# Substitutions in a minibinder against the bulb-type lectin domain of SD2-5

The target was the bulb-type lectin domain of the G-type lectin S-receptor-like serine/threonine-protein kinase SD2-5 from Arabidopsis thaliana.

Target sequence: FGGSQMNYINNDGIFLESNNSAFGFGFVTTQDSVTLFTLSIIHKSSTKLIWSANRASPVSNSDKFVFDDNGNVVMEGTEVWRLDNSGKNASRIELRDSGNLVVVSVDGTSIWESFD

Starting minibinder sequence: MSRREILEIFRRNLGRITLDKSELGGRIEFSIALITFARILENPEALTARQARVLLSILDSMDWSEEDKERLREILEDYIEYIEELER

This is the structural model for those sequences.
């Protein structure tokens, strides 16, 4: 999990970046509104969104990304998207150099992948 | 100037909220409100009354010190009053 709050601010809503810096993961505004957001993976040089959790249901300022104590990944607020990982020992989230977002267990196995 | 003070308050609170824990039992979160806040403050144009009201509307939901929240509220409320008097 490469992001910090300072990286999030400095990168205009991106809080996880691939090691090669080609991809970012975070909140981006929709083209129709500067106040509505999708949780997305972006290919930075082309500005194309290669994956979005909530493409059909953009959210407002009240939502947040949460990776909770039980390993669940949630858009807290509207709850338009979540990964229920309880009991799977989720340890980290990685954005790989391929652009694949992966939730990884404590033993290093993949729990969930955006490429699936 | 009030914009500089707002930005300093913003940076001070982010430094205290950073996720420097390595343990997986900890909750990690990123708020959209922080990005809206940062975008408004980084805009080189003057802060509008509408933008200032947006900042006020999300301020109480921020996990910041009550002292910093109160100071920022005072700045924003005074700014809104000033701007709206000019626009009358």
């Amino acid at each position: 999990f490469g992001g910090s709050q300072m990286n999030y601010i400095n990168n205009d809503g991106i809080f996880l970046e691939s090691n090669n810096s080609a991809f970012g993961f975070g909140f981006v505004t929709t083209q129709d509104s500067v106040t509505l957001f999708t949780l997305s993976i972006i290919h930075k040089s082309s500005t194309k969104l290669i994956w979005s959790a909530n493409r059909a249901s953009p959210v407002s300022n009240s939502d947040k990304f949460v990776f909770d104590d039980n390993g669940n990944v949630v858009m807290e607020g509207t709850e338009v998207w979540r990964l229920d990982n309880s009991g799977k020992n989720a340890s980290r989230i990685e954005l790989r150099d391929s652009g694949n977002l992966v939730v990884v267990s404590v033993d290093g196995t993949s729990i969930w992948e955006s490429f699936d | 100037m009030s914009r500089r003070e707002i930005l300093e308050i913003f940076r001070r609170n982010l430094g205290r909220i950073t996720l420097d824990k390595s343990e997986l039992g900890g909750r990690i979160e990123f708020s959209i409100a922080l990005i809206t806040f940062a975008r408004i403050l980084e805009n080189p144009e003057a802060l509008t009354a509408r933008q200032a009201r947006v900042l006020l509307s999300i301020l109480d939901s921020m996990d910041w010190s009550e002292e910093d929240k109160e100071r920022l509220r005072e700045i924003l409320e005074d700014y809104i009053e000033y701007i709206e008097e000019l626009e009358r």

All structures and changes in binding described here were predicted by computer rather than measured.

## Candidate 1: G15N+K21P+I32P+L47Y

G15N+K21P+I32P+L47Y improved predicted binding over the starting design and became the template for further substitutions. In the binder's second helix, Ile32 had lain against target Phe27, Phe37, Asn61 and Asp63. Proline kept the aromatic contacts but lost the others, including a backbone hydrogen bond to Asp63, as might be expected of a residue with no amide hydrogen.

In the binder's loops, Pro21 reached target Phe67 and Tyr47 reached target Val34, where their predecessors had made no lasting contact; Asn15 stayed free. The pose shifted, bringing binder Leu34 onto target Ile9 and binder Leu55 onto target Asn61. Broader nonpolar packing plausibly helped, but no single substitution could be credited.

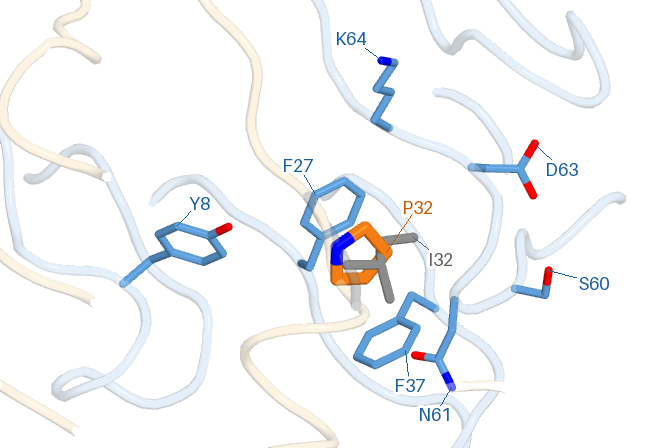
I32P, with the old side chain in gray, the new one in orange and target residues, including Phe27, Phe37, Asn61 and Asp63, in blue. In every panel, a dashed line is a polar contact in that particular model; the discussion ignores those that don't recur across predictions.

## Candidate 2: I58V

I58V outperformed the template in silico and was carried forward. In the binder's third helix, Ile58 had rested on target Asn61, whereas valine settled against neighbouring Ser62. Valine keeps the branched shape with one carbon fewer, which may have let the helix sit more comfortably against this polar target loop.

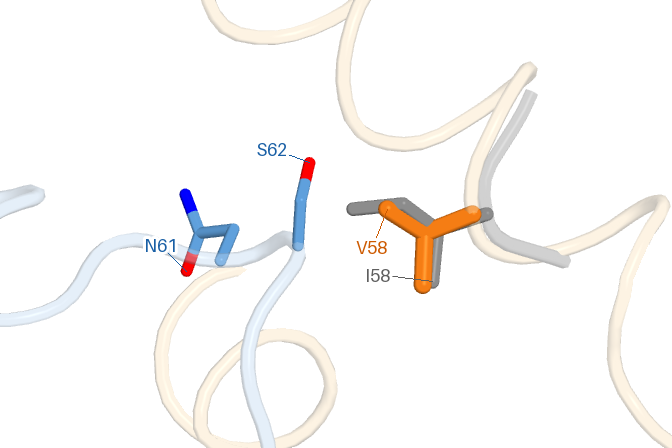
I58V beside target Asn61 and Ser62.

## Candidate 3: I17K+V54D+Y82E

With I17K+V54D+Y82E, predicted binding was essentially unchanged, and the template stayed. Binder loop residue Ile17 had only grazed target Gln5. In a shifted pose, lysine formed a salt bridge with target Glu17 and hydrogen bonds to Ser21 and the backbone of Ser18 and Asn19. Binder Asp54 lost valine's faint contact with target Asn61 and Ser62, and position 82 remained off the interface.

Meanwhile, binder Phe10 left target Ile9, and binder Phe30 lost its packing against target Tyr8 and Phe65. The polar gains and nonpolar losses may have cancelled.

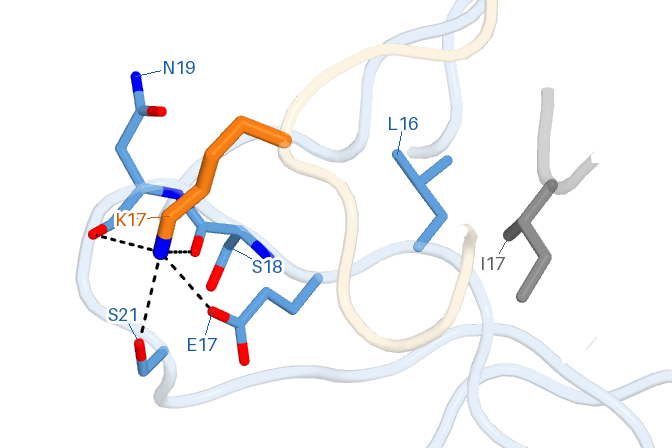
I17K near target Glu17, Ser18, Asn19 and Ser21, with the old binder superimposed on the new pose.

## Candidate 4: I17K

I17K alone was predicted to bind about as well as the template and was not kept. The lysine again paired with target Glu17 and hydrogen-bonded to Ser18 and Ser21. Again the binder moved, this time separating its Phe10 from target Ile9 and breaking the salt bridge from its Glu29 to target Lys64. Exposed polar groups must shed water to pair, so exchanging one salt bridge for another may have offered little.

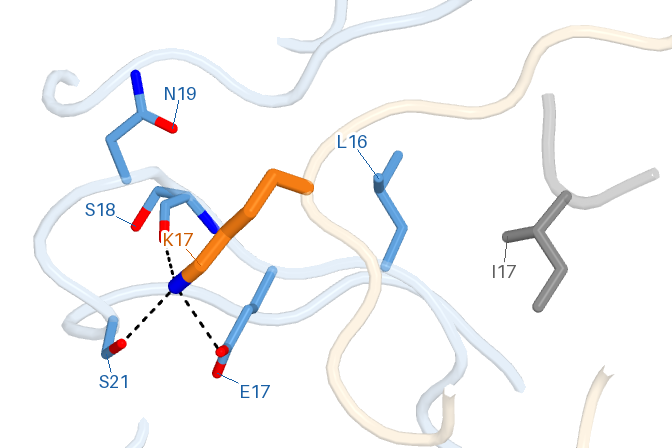
I17K with target Glu17, Ser18 and Ser21, the old binder overlaid on the new pose.

## Candidate 5: F30I

F30I reduced predicted binding and was dropped. Phe30, on the binder's strand, had nestled among target Tyr8, Phe15 and Phe65. Isoleucine retained both phenylalanine contacts and the backbone hydrogen bond to Phe65, but did not reach Tyr8. As the pose shifted, binder Ser31 also lost its backbone hydrogen bond to that tyrosine, which met binder Leu7 and Phe10 instead. A shorter, branched side chain probably filled this aromatic site less well than a flat ring.

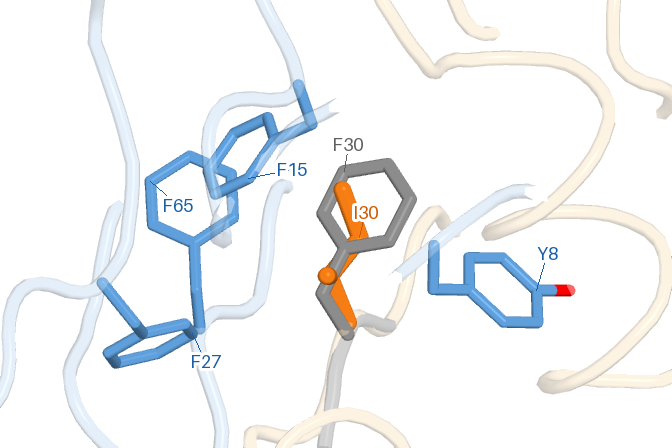
F30I among target Tyr8, Phe15, Phe27 and Phe65.

## Candidate 6: I35V+A38I+D68E+D78E

I35V+A38I+D68E+D78E underperformed in silico and was set aside. In the binder's second helix, Ile35 had covered target Tyr8, Gly13, Phe27 and Phe37. In an altered pose, valine kept Gly13 and Phe27 and added Phe15, but gave up Tyr8 and Phe37. Binder Ile38 lacked alanine's light touch on target Ile9, and neither new glutamate in the fourth helix engaged the target. Trimming position 35 was a plausible cause, though it was never tested alone.

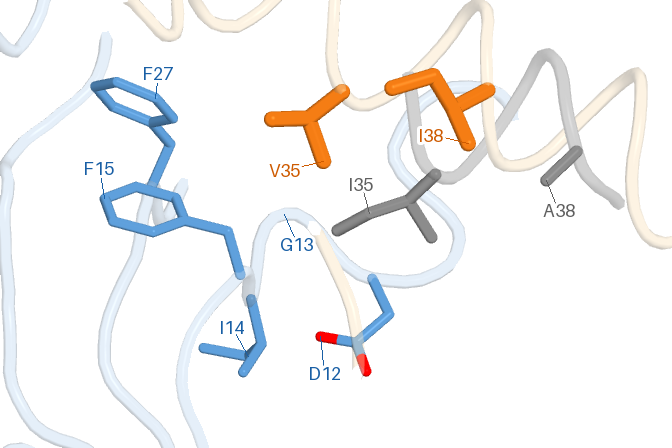
I35V and A38I with target Gly13, Phe15 and Phe27, the old binder superimposed on the new pose.

## Candidate 7: A46R+D68E+I75L

A46R+D68E+I75L was predicted to bind worse, leaving the template in place. Binder loop residue Ala46 had brushed target Val34, while arginine found no stable partner. Binder Glu68 gained packing and a hydrogen bond to the backbone of target Phe1, and binder position 75 stayed out of contact. Elsewhere, packing was lost between binder Phe30 and target Phe65, and between binder Thr36 and target Asn61. Contact with a possibly mobile chain end may have been poor compensation for loosening the centre.

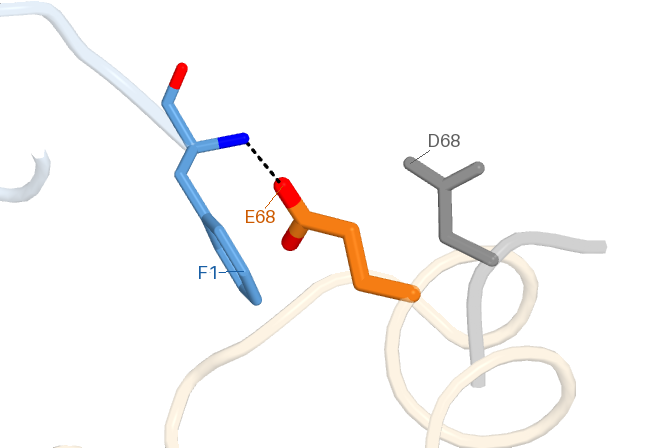
D68E beside target Phe1.

## Candidate 8: D20E+A38I+A49S

Predicted binding improved with D20E+A38I+A49S, which became the new template. Binder loop position 20 exchanged a glancing contact with target Ser91 for one with Leu16. Binder Ile38 only skimmed target Ile9, as alanine had, and Ser49 in the third helix made no lasting contact. A hydrogen bond appeared between binder Arg3 and target Asn10, but the contacts did not clearly explain the gain. A38I had also been part of candidate 6, a reminder that a group's outcome says little about each member.

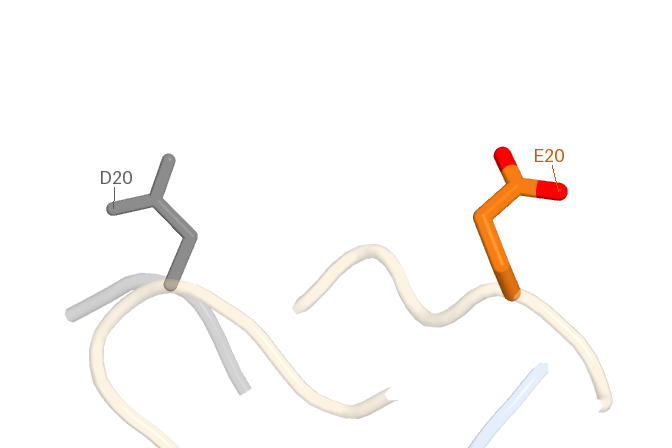
D20E, with the old binder overlaid on the new pose and no target residue near enough to draw.

## Candidate 9: L55Y

L55Y sharply reduced predicted binding and was discarded. Leu55, in the binder's third helix, had leaned on target Asn61. The variant could not be placed reliably on the target, so its contacts were unknown. A longer, rigid ring may not have fitted where the second and third helices both approached this target loop.

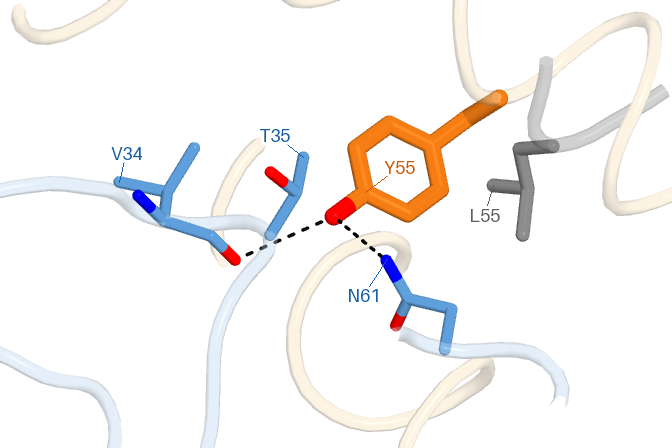
L55Y with target Val34, Thr35 and Asn61.

## Candidate 10: N15G+I17R+L24E+R39N

N15G+I17R+L24E+R39N fell far below the template in silico. In a shifted pose, binder Arg17 engaged target Glu17, Ser18, Asn19 and Ser21 much as lysine had, while binder position 15 still made only marginal contacts. Binder Glu24 lost leucine's packing against target Ile93, and binder Asn39 lost arginine's salt bridge to target Asp12. Binder Phe10 and Phe30 also came away from target Ile9 and Tyr8, respectively. Removing both a hydrophobic contact and a charge pair probably outweighed the new polar interactions.

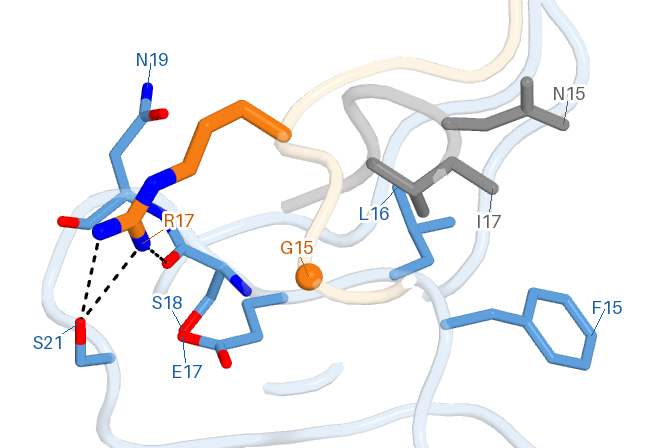
I17R and N15G near target Phe15, Glu17, Asn19 and Ser21, with the old binder laid over the new pose.

## Candidate 11: N15M+L24F+S31I

N15M+L24F+S31I was predicted to bind far worse and was not retained. In the template's loops, Asn15 had grazed target Gln5, Leu24 had rested on target Ile93, and the Ser31 backbone had hydrogen-bonded to target Tyr8. No trustworthy pose emerged for the variant. Ser31 formed the short link between the binder's strand and second helix, where a branched side chain might be awkward, but the other substitutions could equally have contributed.

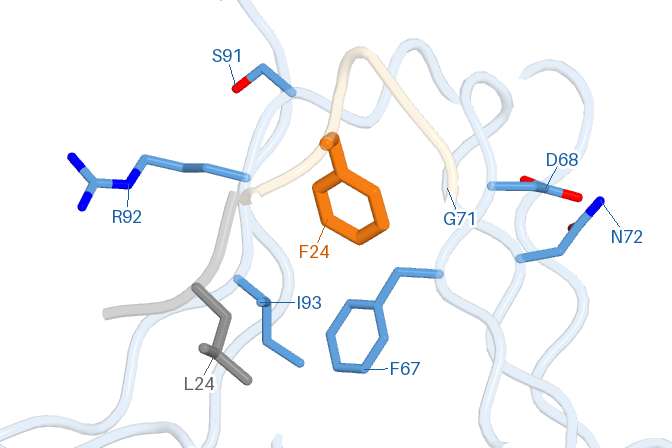
L24F near target Phe67, Asp68 and Ile93, with the old binder superimposed on the new pose.

## Candidate 12: F30Y

F30Y caused a large drop in predicted binding, and the template stood. Binder Phe30 had been surrounded by target Gln5, Tyr8, Phe15 and Phe65, whereas the tyrosine variant gave no dependable pose. Its added hydroxyl may have lacked room or a hydrogen-bonding partner. Together with F30I, this suggested a site selective for both the shape and the nonpolar character of phenylalanine.

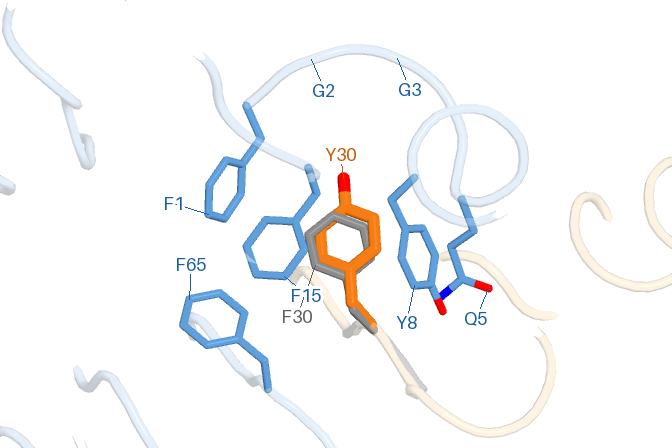
F30Y among target Gln5, Tyr8, Phe15 and Phe65.

## Candidate 13: L24E+L34S+Y47F

L24E+L34S+Y47F underperformed by a wide margin in silico and was dropped. Binder Leu24 had contacted target Ile93, binder Leu34 target Ile9, and binder Tyr47 target Val34 and Thr35. The new arrangement was too uncertain to interpret. Making both leucines polar probably removed useful hydrophobic packing, although a cost from losing the tyrosine hydroxyl could not be excluded.

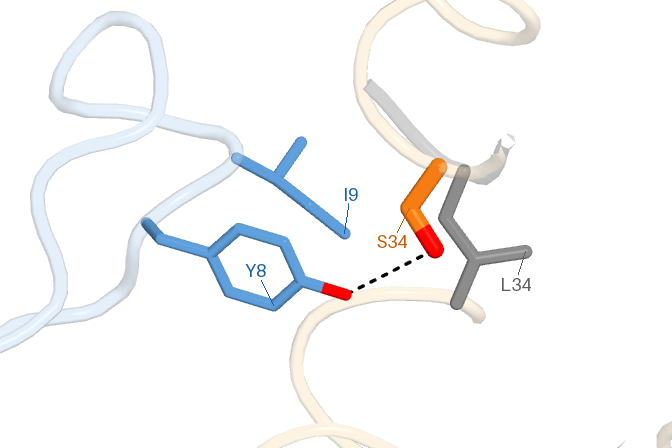
L34S beside target Tyr8 and Ile9.

## Candidate 14: I17R+S22E+L24E

Predicted binding was reduced by I17R+S22E+L24E, so these loop substitutions were not kept. The pose moved, and binder Arg17 once more formed a salt bridge with target Glu17. Binder Glu22 lost serine's slight contact with target Ile93 and Glu94, and binder Glu24 lost leucine's packing on Ile93. Every candidate containing L24E had fared poorly, consistent with a charge being unsuitable opposite isoleucine, though that substitution never appeared alone.

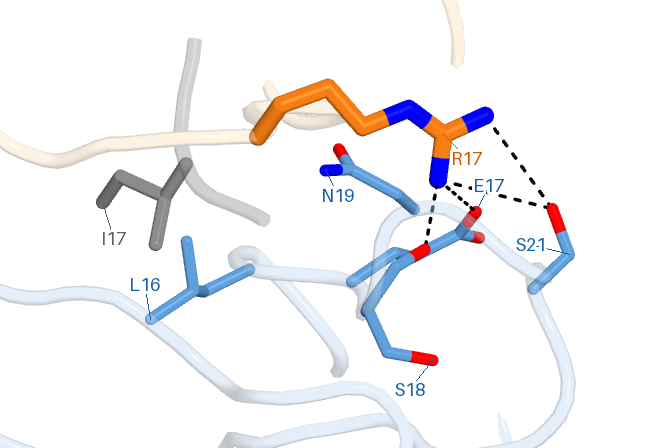
I17R near target Glu17, Ser18 and Ser21, with the old binder overlaid on the new pose.

## Candidate 15: P21M+S22D+P32E+L34A

P21M+S22D+P32E+L34A was predicted to bind much worse and was set aside. In the template, Pro21 by now only brushed target Leu16 and Glu17, and binder Ser22 was similarly peripheral. Binder Pro32, however, sat against target Phe27, Phe37 and Asn61, and binder Leu34 against target Ile9. Without a reliable new pose, the likeliest explanations were a carboxylate facing aromatic rings and an alanine too short to replace leucine.

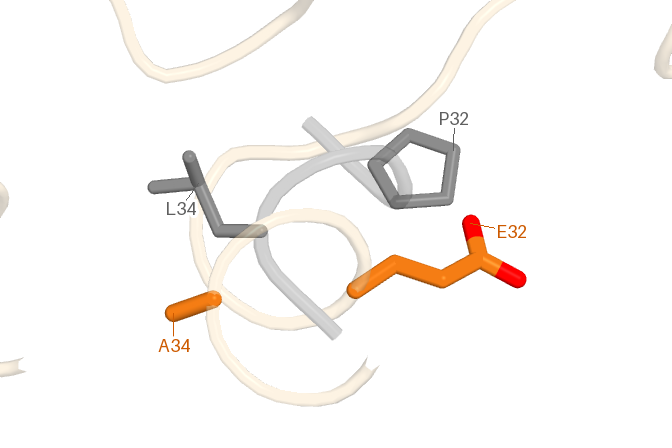
P32E and L34A, with the old binder laid over the new pose and no target residue close enough to show.

## Candidate 16: T18W+S31I+A33Y+Y47S

T18W+S31I+A33Y+Y47S greatly reduced predicted binding and was not adopted. Binder Thr18 had had no stable partner, but binder Ser31 had hydrogen-bonded to target Tyr8, and binder Ala33 had tucked against target Asn61, bonding to it through the backbone. Binder Tyr47 had covered target Val34 and Thr35. The variant's placement was unreliable, so crowding at the start of the second helix and lost packing at position 47 remained conjectures.

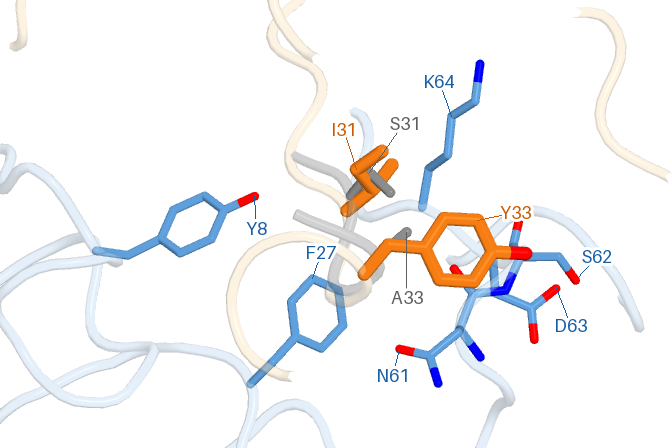
S31I and A33Y with target Tyr8, Phe27, Asn61 and Asp63.

## The final design: G15N+D20E+K21P+I32P+A38I+L47Y+A49S+I58V

The best design was candidate 8, which included the substitutions of candidates 1 and 2. It was predicted to bind far better than the starting design, with moderate confidence in the modelled interface.

Final sequence: MSRREILEIFRRNLNRITLEPSELGGRIEFSPALITFIRILENPEAYTSRQARVLLSVLDSMDWSEEDKERLREILEDYIEYIEELER

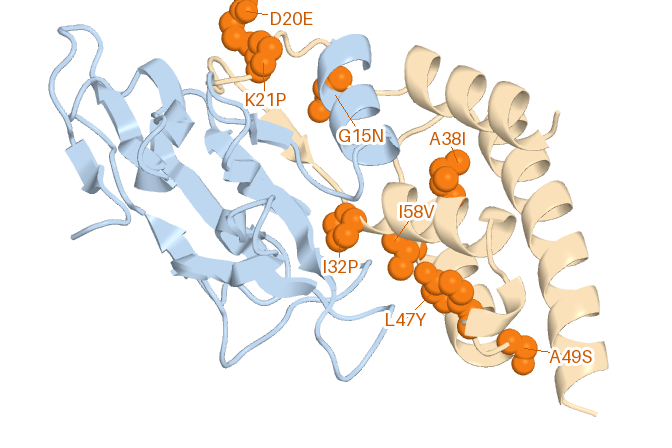
The whole final complex, with the target in pale blue, the binder in pale orange and side chains that differ from the start as orange spheres.

## What this target wants from a binder

The predictions favored a binder strand paired through the backbones of Ile28 and Phe30 with target Phe67 and Phe65, flanked by nonpolar packing. Phenylalanine at binder position 30 outperformed both isoleucine and tyrosine. Binder Pro32 and Ile35 covered the aromatic surface around target Phe27, while binder Leu24, Leu34 and Tyr47 met target Ile93, Ile9 and Val34, respectively. Binder Arg39 supplied a positive charge opposite target Asp12. Support for these flanking positions came only from combined substitutions.

Against target Asn61 and Ser62, the predictions favored modestly sized aliphatic side chains on the binder: leucine over tyrosine at 55 and valine over isoleucine at 58. More tentatively, they favored keeping binder Ser31 and Ala33 small, and avoiding charged or shortened side chains at positions 24, 32, 34 and 35. Reaching for target Glu17 with a basic residue at binder position 17 repeatedly added polar contacts, but always came with a shifted pose and never with better predicted binding.